Engineer: The target is CsgF, a curli production assembly/transport component from Flavobacteriales: MKTSGIIVFLLTVSFFSAQNIKIQIADLPKDRVEGYNQSFFCLVGALKKSDKNQASRLISDQLKADNSDLLIQNLSGGISFERKMKMHQTGTIEIDGVMYPAVQYKYEADSSVSPTDIITVVFQNDGKIKKIIPYYSK

The starting binder is a nanobody: EVQLVESGGGLVQPGGSLTLSCAASGSIFTIFQMAWYRQAPGKKRELVAGILYGGITEYADSVKGRFTISRDNAKNSVYLQMNSLRAEDTAVYYCAVSVDMLGSDYHWGQGTLVTVSS

Here is the predicted structure of the unmutated complex.
Amino acid sequence: MKTSGIIVFLLTVSFFSAQNIKIQIADLPKDRVEGYNQSFFCLVGALKKSDKNQASRLISDQLKADNSDLLIQNLSGGISFERKMKMHQTGTIEIDGVMYPAVQYKYEADSSVSPTDIITVVFQNDGKIKKIIPYYSK
Amino acid sequence: EVQLVESGGGLVQPGGSLTLSCAASGSIFTIFQMAWYRQAPGKKRELVAGILYGGITEYADSVKGRFTISRDNAKNSVYLQMNSLRAEDTAVYYCAVSVDMLGSDYHWGQGTLVTVSS
């Protein structure tokens, strides 16, 4: 069981610092976006079928501890599978000074100018999913 | 940048109660996971209790039935009600949160000391 907090504790007694997550809306290459969308929608499909082996293959290797059931439980609690999603916009996200591609998804039925529920998915360059970050309206 | 403010620690007698609070601010995303960890001197940091945005909870075996985690999503706050406290509960308690549904990428509070002593 590994956490990023273990490395912080080796440095000093004093302080834990949180990683900053900053998103910049930006166009990404079209062929890359097609791959990212395929990865996310394949993940949603796998979760609908409770196919944890397929879900695990779409997630970053650093997250593939033997917690597939908890992962599916967490994602099922945060994503509505009965509501169809579509790409909203693309961009980059900075984590510990490293830039990653990101795609935001919204529910297709949301016709508001600013979507009320957004799922931000952070990808690795190989197309595997690194983070899934929700924003739920109040 | 997410900031966490913990409160509620202190000195308490065995059998007593404390409530820990942690307020998160500065997140542009929903805080999906909230948890309390603790670290006693000379020991590894351990999960005490966790709670998801939708209310699903998890507890360490050593605290089940004595501690209750809860959250207020409107205030981005998480609470730990600690009852029937024992000397072995003495530790620094840390609030931890994550926006990541997959995640082990936690933001950590600075900790609040709980001392259970006669």
């Amino acid at each position: 069981m590994k956490t990023s907090g273990i490395i912080v504790f080796l440095l000093t007694v004093s302080f834990f610092s949180a990683q900053n997550i900053k998103i910049q809306i930006a166009d990404l290459p079209k062929d890359r976006v097609e791959g990212y969308n395929q990865s996310f929608f394949c993940l949603v499909g796998a979760l609908k079928k409770s196919d944890k082996n397929q879900a695990s293959r779409l997630i970053s290797d650093q997250l593939k501890a033997d917690n597939s059931d908890l992962l599916i439980q967490n994602l099922s609690g945060g994503i509505s599978f009965e509501r169809k999603m579509k790409m909203h916009q693309t961009g980059t996200i900075e984590i510990d000074g490293v830039m990653y591609p990101a795609v935001q998804y919204k529910y297709e039925a949301d016709s508001s100018v600013s979507p009320t529920d957004i799922i931000t998915v952070v990808f690795q360059n190989d197309g595997k999913i690194k983070k899934i970050i929700p924003y739920y309206s109040k | 940048e997410v900031q966490l403010v913990e409160s509620g620690g202190g000195l308490v007698q065995p059998g007593g109660s404390l409530t820990l609070s942690c307020a998160a601010s500065g997140s542009i995303f929903t805080i999906f996971q909230m948890a309390w960890y603790r670290q006693a001197p000379g020991k590894k940091r351990e999960l005490v209790a966790g709670i998801l945005y939708g209310g699903i909870t998890e507890y360490a075996d050593s605290v089940k039935g004595r501690f209750t985690i809860s959250r207020d999503n409107a205030k981005n706050s998480v609470y730990l009600q600690m009852n029937s406290l024992r000397a072995e509960d003495t530790a620094v308690y840390y609030c931890a949160v994550s926006v990541d549904m997959l995640g082990s990428d936690y933001h950590w509070g600075q900790g609040t000391l709980v001392t259970v002593s006669s």

Where do they meet?

Analyst: The nanobody's CDR3 lies against a target strand and helix. Numbering sequentially along each chain, binder Met101 nestles among target Leu75, Gly78, Ile79, Ile132 and Pro134, with binder Leu102 alongside, while binder Asp100 and Asp105 form salt bridges to target Lys131. CDR1 covers target Ile133, Pro134 and Tyr136, and CDR2 reaches target Asn74 and Tyr136. All structures and binding effects here are computed, not measured, and may be mistaken.

Engineer: Does Y53F strengthen the binder's hold on the target?

Analyst: No, predicted binding gets weaker. Tyr53 in CDR2 rests against target Tyr136, whereas phenylalanine meets target Tyr135 in a shifted pose. The hydroxyl may help position the loop. The starting design remains our baseline.

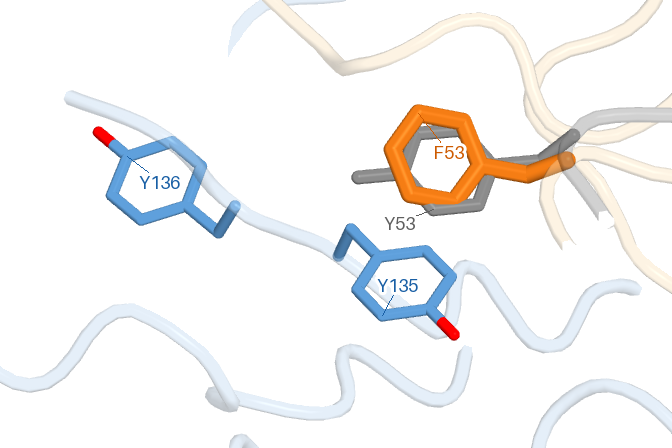
Y53F beside target Tyr135 and Tyr136, with the old side chain gray, the new one orange and target residues blue. In every panel, a dashed line is a polar contact in that particular model; the discussion ignores those that don't recur across predictions.

Engineer: Would I28W with Y106S make the binder better?

Analyst: Probably not; the prediction looks unchanged, so neither is kept. Ile28 in CDR1 grazes target Ile23 and Tyr135, and tryptophan grazes only Tyr135. Binder Tyr106 has no stable contact, and serine just brushes target Ser14. Both positions seem peripheral.

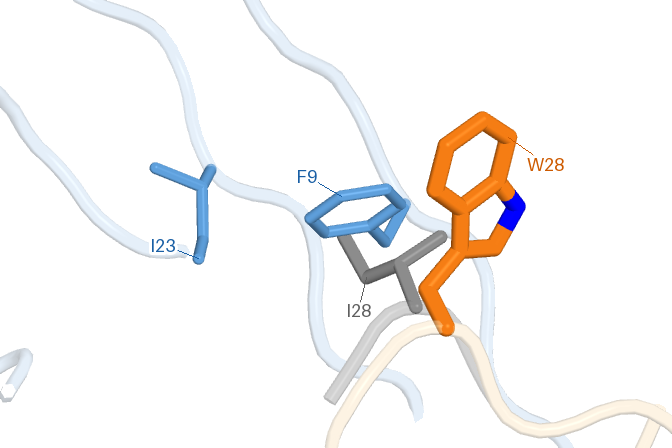
I28W with target Phe9 and Ile23.

Engineer: What is the impact of L52H with M101W on binding strength?

Analyst: Predicted strength decreases sharply, and the baseline stands. Binder Leu52 originally leans on target Asn74, and Met101 fills a hydrophobic pocket, but the variant cannot be placed reliably. Tryptophan may be too bulky, though the histidine could also contribute.

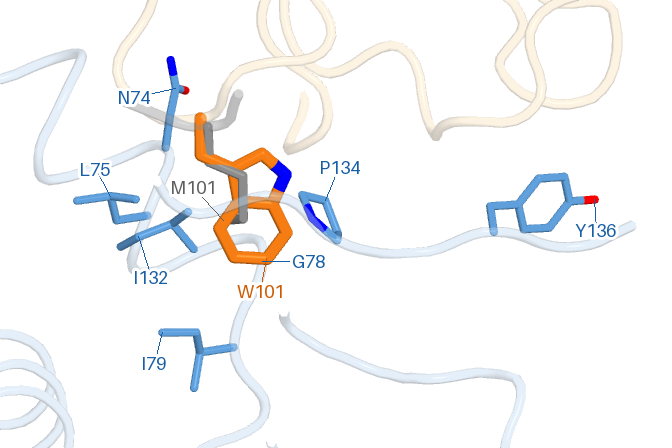
M101W with target Leu75, Ile79, Ile132 and Pro134.

Engineer: Suppose someone swaps in I28T and L52N. Is that an upgrade?

Analyst: No, more of a wash in the prediction, and neither carries forward. Binder Thr28 still skims target Tyr135. As the pose shifts, binder Asn52 hydrogen-bonds to target Asn74, perhaps an even trade for leucine's packing.

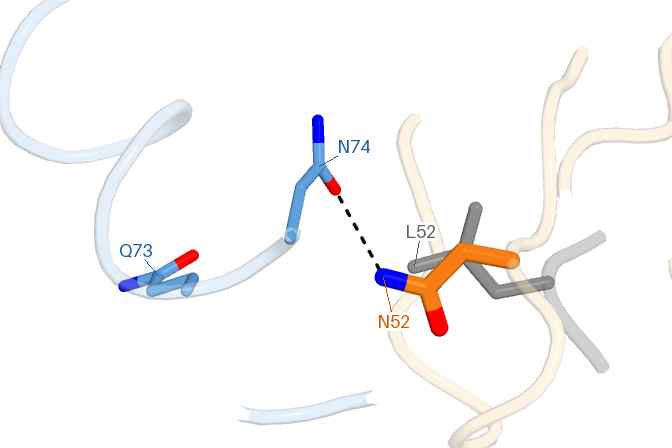
L52N with target Gln73 and Asn74.

Engineer: With E58N, would you call the result a stronger or weaker binder?

Analyst: Stronger, as modelled, and it becomes the baseline. Neither glutamate nor asparagine at this CDR2 position touches the target consistently, so direct contacts don't explain the gain. The pose shifts, and removing a negative charge may play a part.

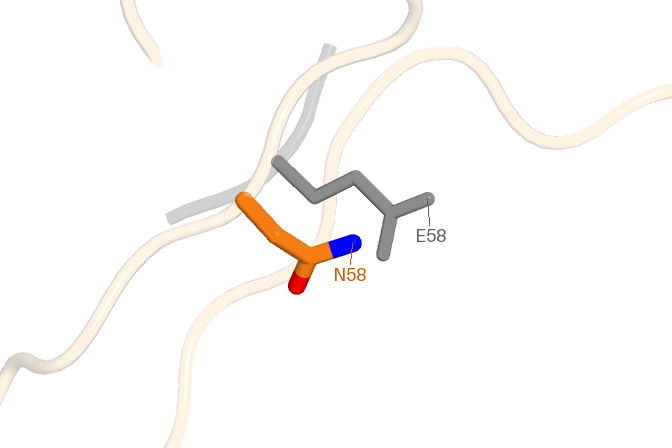
E58N, with no target residue near enough to draw.

Engineer: Do F32S and Y106F tighten the binder's grip?

Analyst: No, binding is predicted to weaken, so both are dropped. Phe32 in CDR1 covers target Asn74, Gly77, Gly78 and Pro134, while serine scarcely reaches Pro134. Binder position 106 stays out of contact. The pose moves, with binder Leu102 gaining target Ile129 and Met101 losing target Ile79. The missing ring is the likelier cause, since glycines leave a flat helix surface that suits an aromatic face.

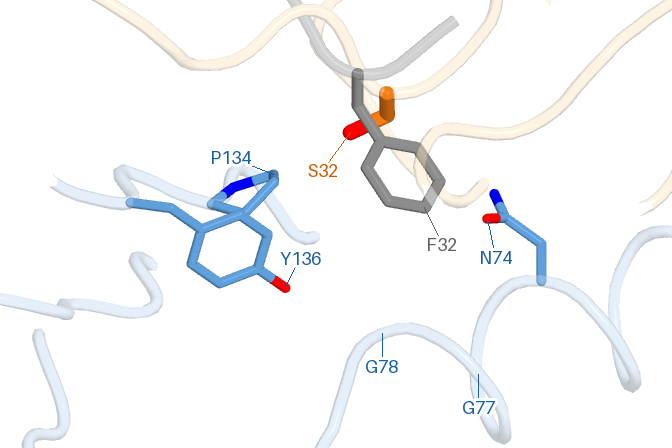
F32S with target Asn74, Gly77, Gly78 and Pro134.

Engineer: Would M101Y with H107V improve the binder?

Analyst: Probably not; it looks far worse in the prediction, and the baseline holds. Binder His107 only brushes target Gln19, whereas Met101 both fills its pocket and pairs backbones with target Ile132. That points toward the tyrosine, but there is no trustworthy pose to show new contacts.

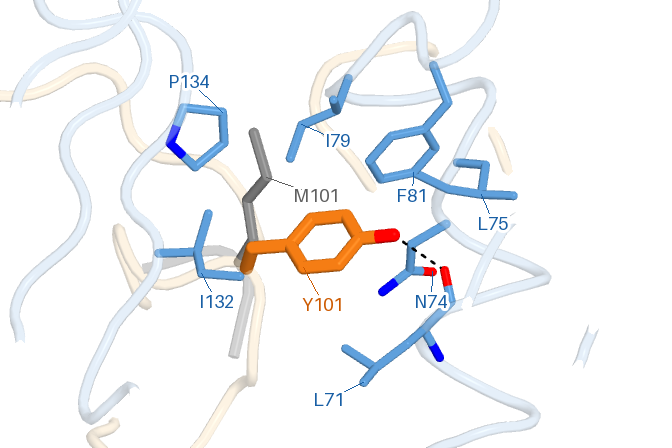
M101Y with target Leu75, Ile79, Ile132 and Pro134.

Engineer: How do Q33Y and I56G affect binding strength?

Analyst: Computed strength decreases, so neither stays. Binder Gln33 lightly touches target Asn74, and binder Ile56 sits against target Gln73. Both contacts vanish in a shifted pose. Glycine removes a packing side chain and may loosen CDR2, though this round cannot separate the two changes.

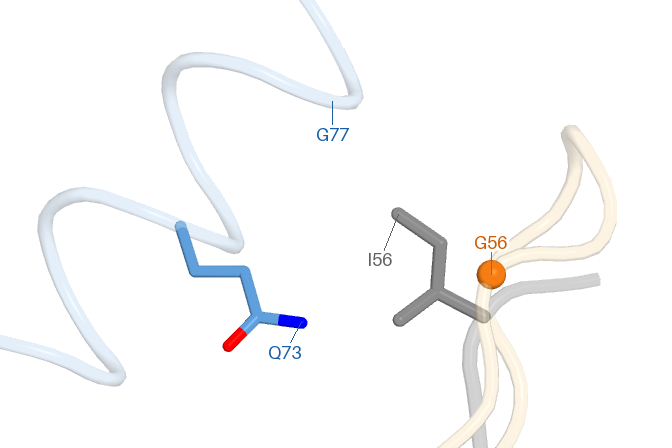
I56G with target Gln73 and Gly77.

Engineer: Suppose Q33I and G54S go in. Would that be an upgrade?

Analyst: Yes, a predicted upgrade, and both join the baseline. Binder Ile33 grazes target Asn74 much as glutamine does, and Ser54 in CDR2 adds a faint touch on target Gly77. Such light contacts explain little. Either change might steady its loop.

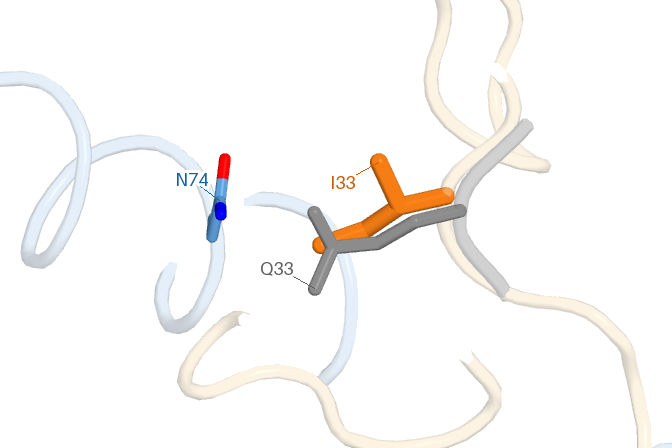
Q33I with target Asn74.

Engineer: If L52Q and N58S are made, is the binder stronger or weaker?

Analyst: Weaker, by prediction, so the baseline is unchanged. Binder Gln52 replaces leucine's packing with hydrogen bonds to target Asn74 and the backbone of target Gln73. Binder Ser58 loses asparagine's slight contact with target Leu70. Either could be responsible, and new hydrogen bonds need not help, because polar groups give up water to form them.

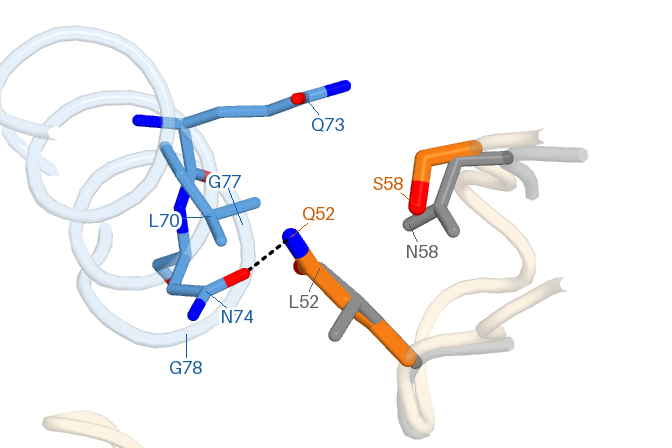
L52Q and N58S with target Leu70, Gln73 and Asn74.

Engineer: Does Y53I with M101Y strengthen the hold?

Analyst: No, expected binding gets much weaker, and both are set aside. In the baseline, binder Tyr53 meets target Tyr136 and Met101 lies between helix and strand. The variant has no dependable pose. Tyrosine at 101 now accompanies a large loss with two different partners, suggesting that it fits the pocket poorly.

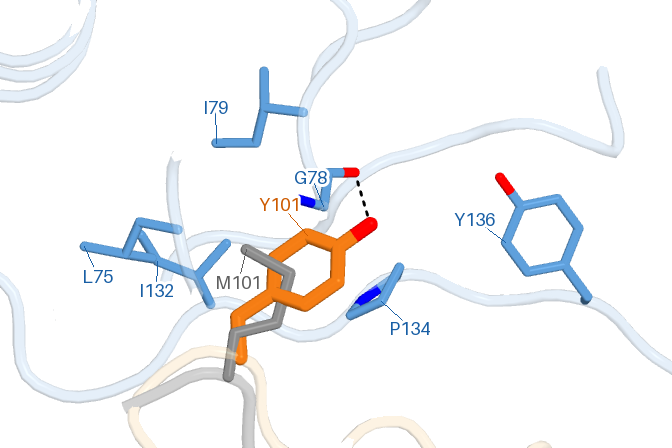
M101Y with target Leu75, Gly78, Ile132 and Tyr136.

Engineer: Would L52I with D105E make a better binder?

Analyst: Probably, yes; the prediction improves and both enter the baseline. Binder Ile52 keeps target Asn74 and adds Gly77. In CDR3, the longer Glu105 trades aspartate's salt bridge with target Lys131 for hydrogen bonds to target Ser17 and Gln19. Elsewhere, binder Asn58 settles against target Leu70, and Met101 loses a backbone hydrogen bond to target Asn74. The gain could come from broader packing, longer polar reach or both.

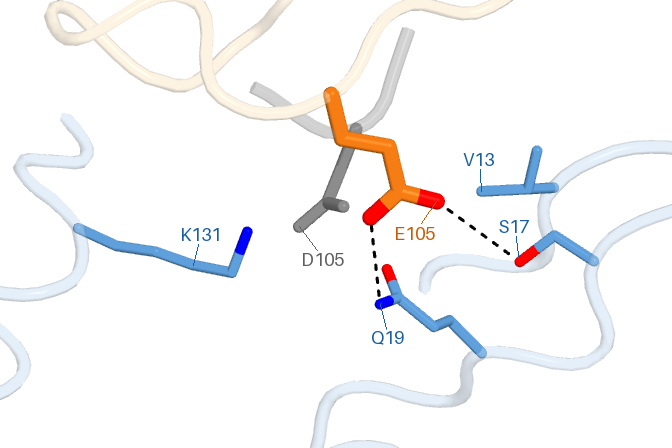
D105E with target Ser17, Gln19 and Lys131.

Engineer: What does F29I do to binding strength?

Analyst: Predicted strength is about the same, and phenylalanine stays. Phe29 in CDR1 lies against target Ile23 and Ile133, while isoleucine finds target Phe16. Binder Thr30 also loses its packing and backbone hydrogen bond with target Pro134. The new hydrophobic contact may offset those losses.

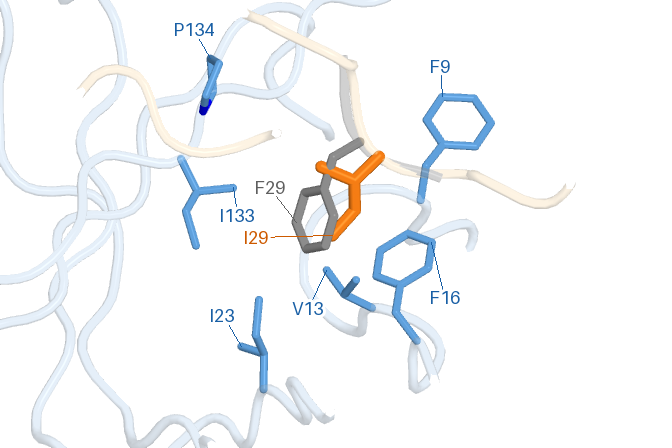
F29I with target Phe16, Ile23, Ile133 and Pro134.

Engineer: Suppose someone introduces F32W and L102Y. Is that an upgrade?

Analyst: No, a large predicted downgrade, so neither is adopted. Binder Trp32 keeps phenylalanine's partners, adds target Gly77 and Tyr136, and hydrogen-bonds to target Asn74's backbone. Binder Tyr102 keeps target Ile59 and Leu75, exchanges Lys131 and Ile132 for Leu71 and Lys130, and bonds to the target backbone at Ile129 and Lys130. Those additions don't explain a loss, but binder Met101 parts from target Ile79, hinting that the larger rings crowd the core.

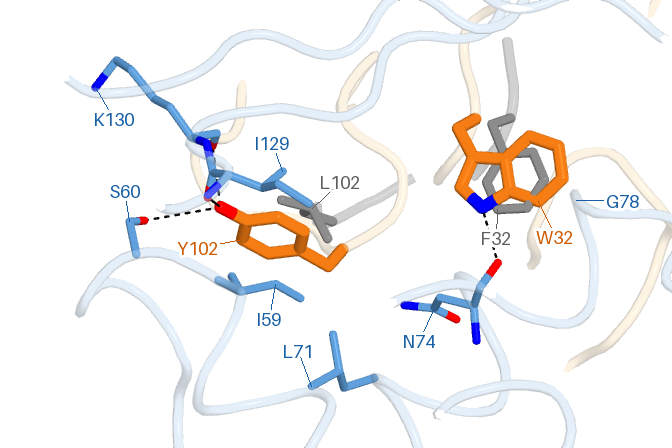
L102Y and F32W with target Ile59, Leu71, Asn74, Ile129 and Lys130.

Engineer: With M101F and L102I, would you call it stronger or weaker?

Analyst: Far weaker, as computed, and the baseline stays. Binder Met101 reaches as far as target Ile119, and Leu102 spans target Ile59, Leu75, Lys131 and Ile132. Their replacements yield no reliable placement. Both are still hydrophobic, so shape probably matters, with a rigid ring or a branch near the backbone fitting less well.

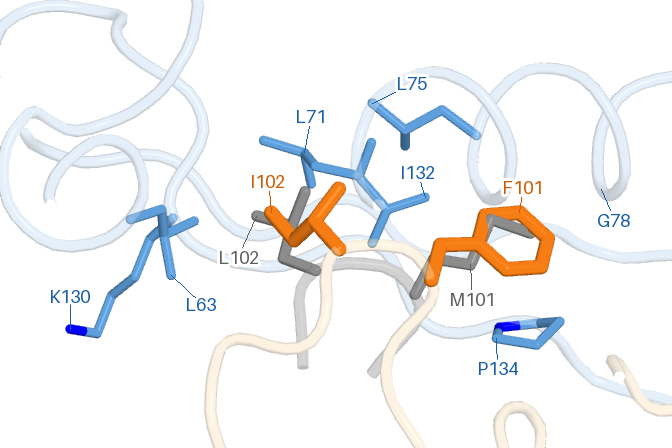
M101F and L102I with target Leu63, Leu75, Ile132 and Pro134.

Engineer: Does E105I strengthen binding?

Analyst: No, modelled binding gets weaker, and glutamate is retained. Isoleucine cannot reproduce its side-chain hydrogen bonds to target Ser17 and Gln19 and finds no lasting contact. Binder His107 gains packing against target Ala18, apparently too little to compensate.

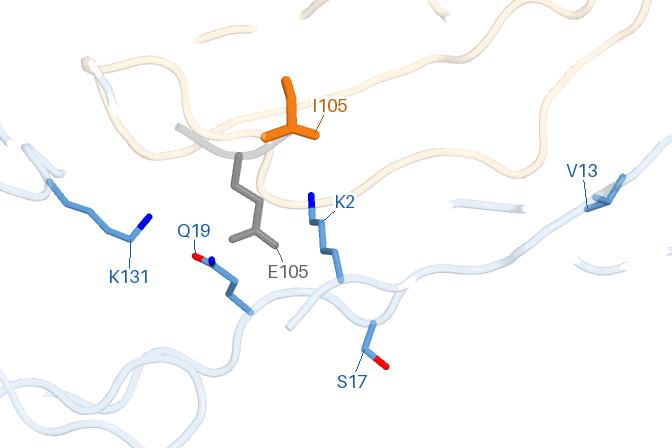
E105I with target Ser17, Gln19 and Lys131.

Engineer: Which design comes out best overall?

Analyst: The one carrying Q33I, L52I, G54S, E58N and D105E, predicted to bind far better than the start: EVQLVESGGGLVQPGGSLTLSCAASGSIFTIFIMAWYRQAPGKKRELVAGIIYSGITNYADSVKGRFTISRDNAKNSVYLQMNSLRAEDTAVYYCAVSVDMLGSEYHWGQGTLVTVSS

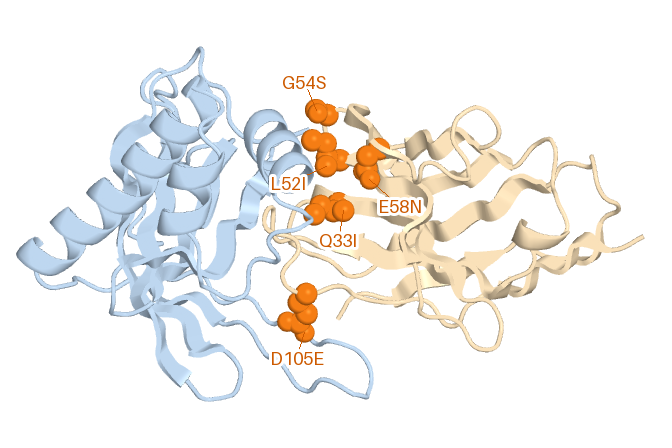
The whole final complex, with the target pale blue, the binder pale orange and side chains that differ from the start as orange spheres.

Engineer: So what does this target want from a binder?

Analyst: The predictions favor an aliphatic CDR3 core, with flexible Met101 and neighboring Leu102 between the target's helix and strand, and backbone pairing to target Ile132. Around it, they favor binder Phe32 over target Gly78 and Pro134, Tyr53 against target Tyr136, and isoleucines at 52 and 56 along the helix. They also prefer a polar side chain at binder 105, where glutamate reaches target Ser17 and Gln19, and asparagine over glutamate at binder 58. Binder positions 28, 29 and 106 look more tolerant.

They disfavor aromatics at binder 101 most consistently, although each appears alongside another change. Shrinking 32 or 56, or enlarging 32 and 102 together, also looks costly, so the expected best choice is to preserve the core's fit and adjust its edges.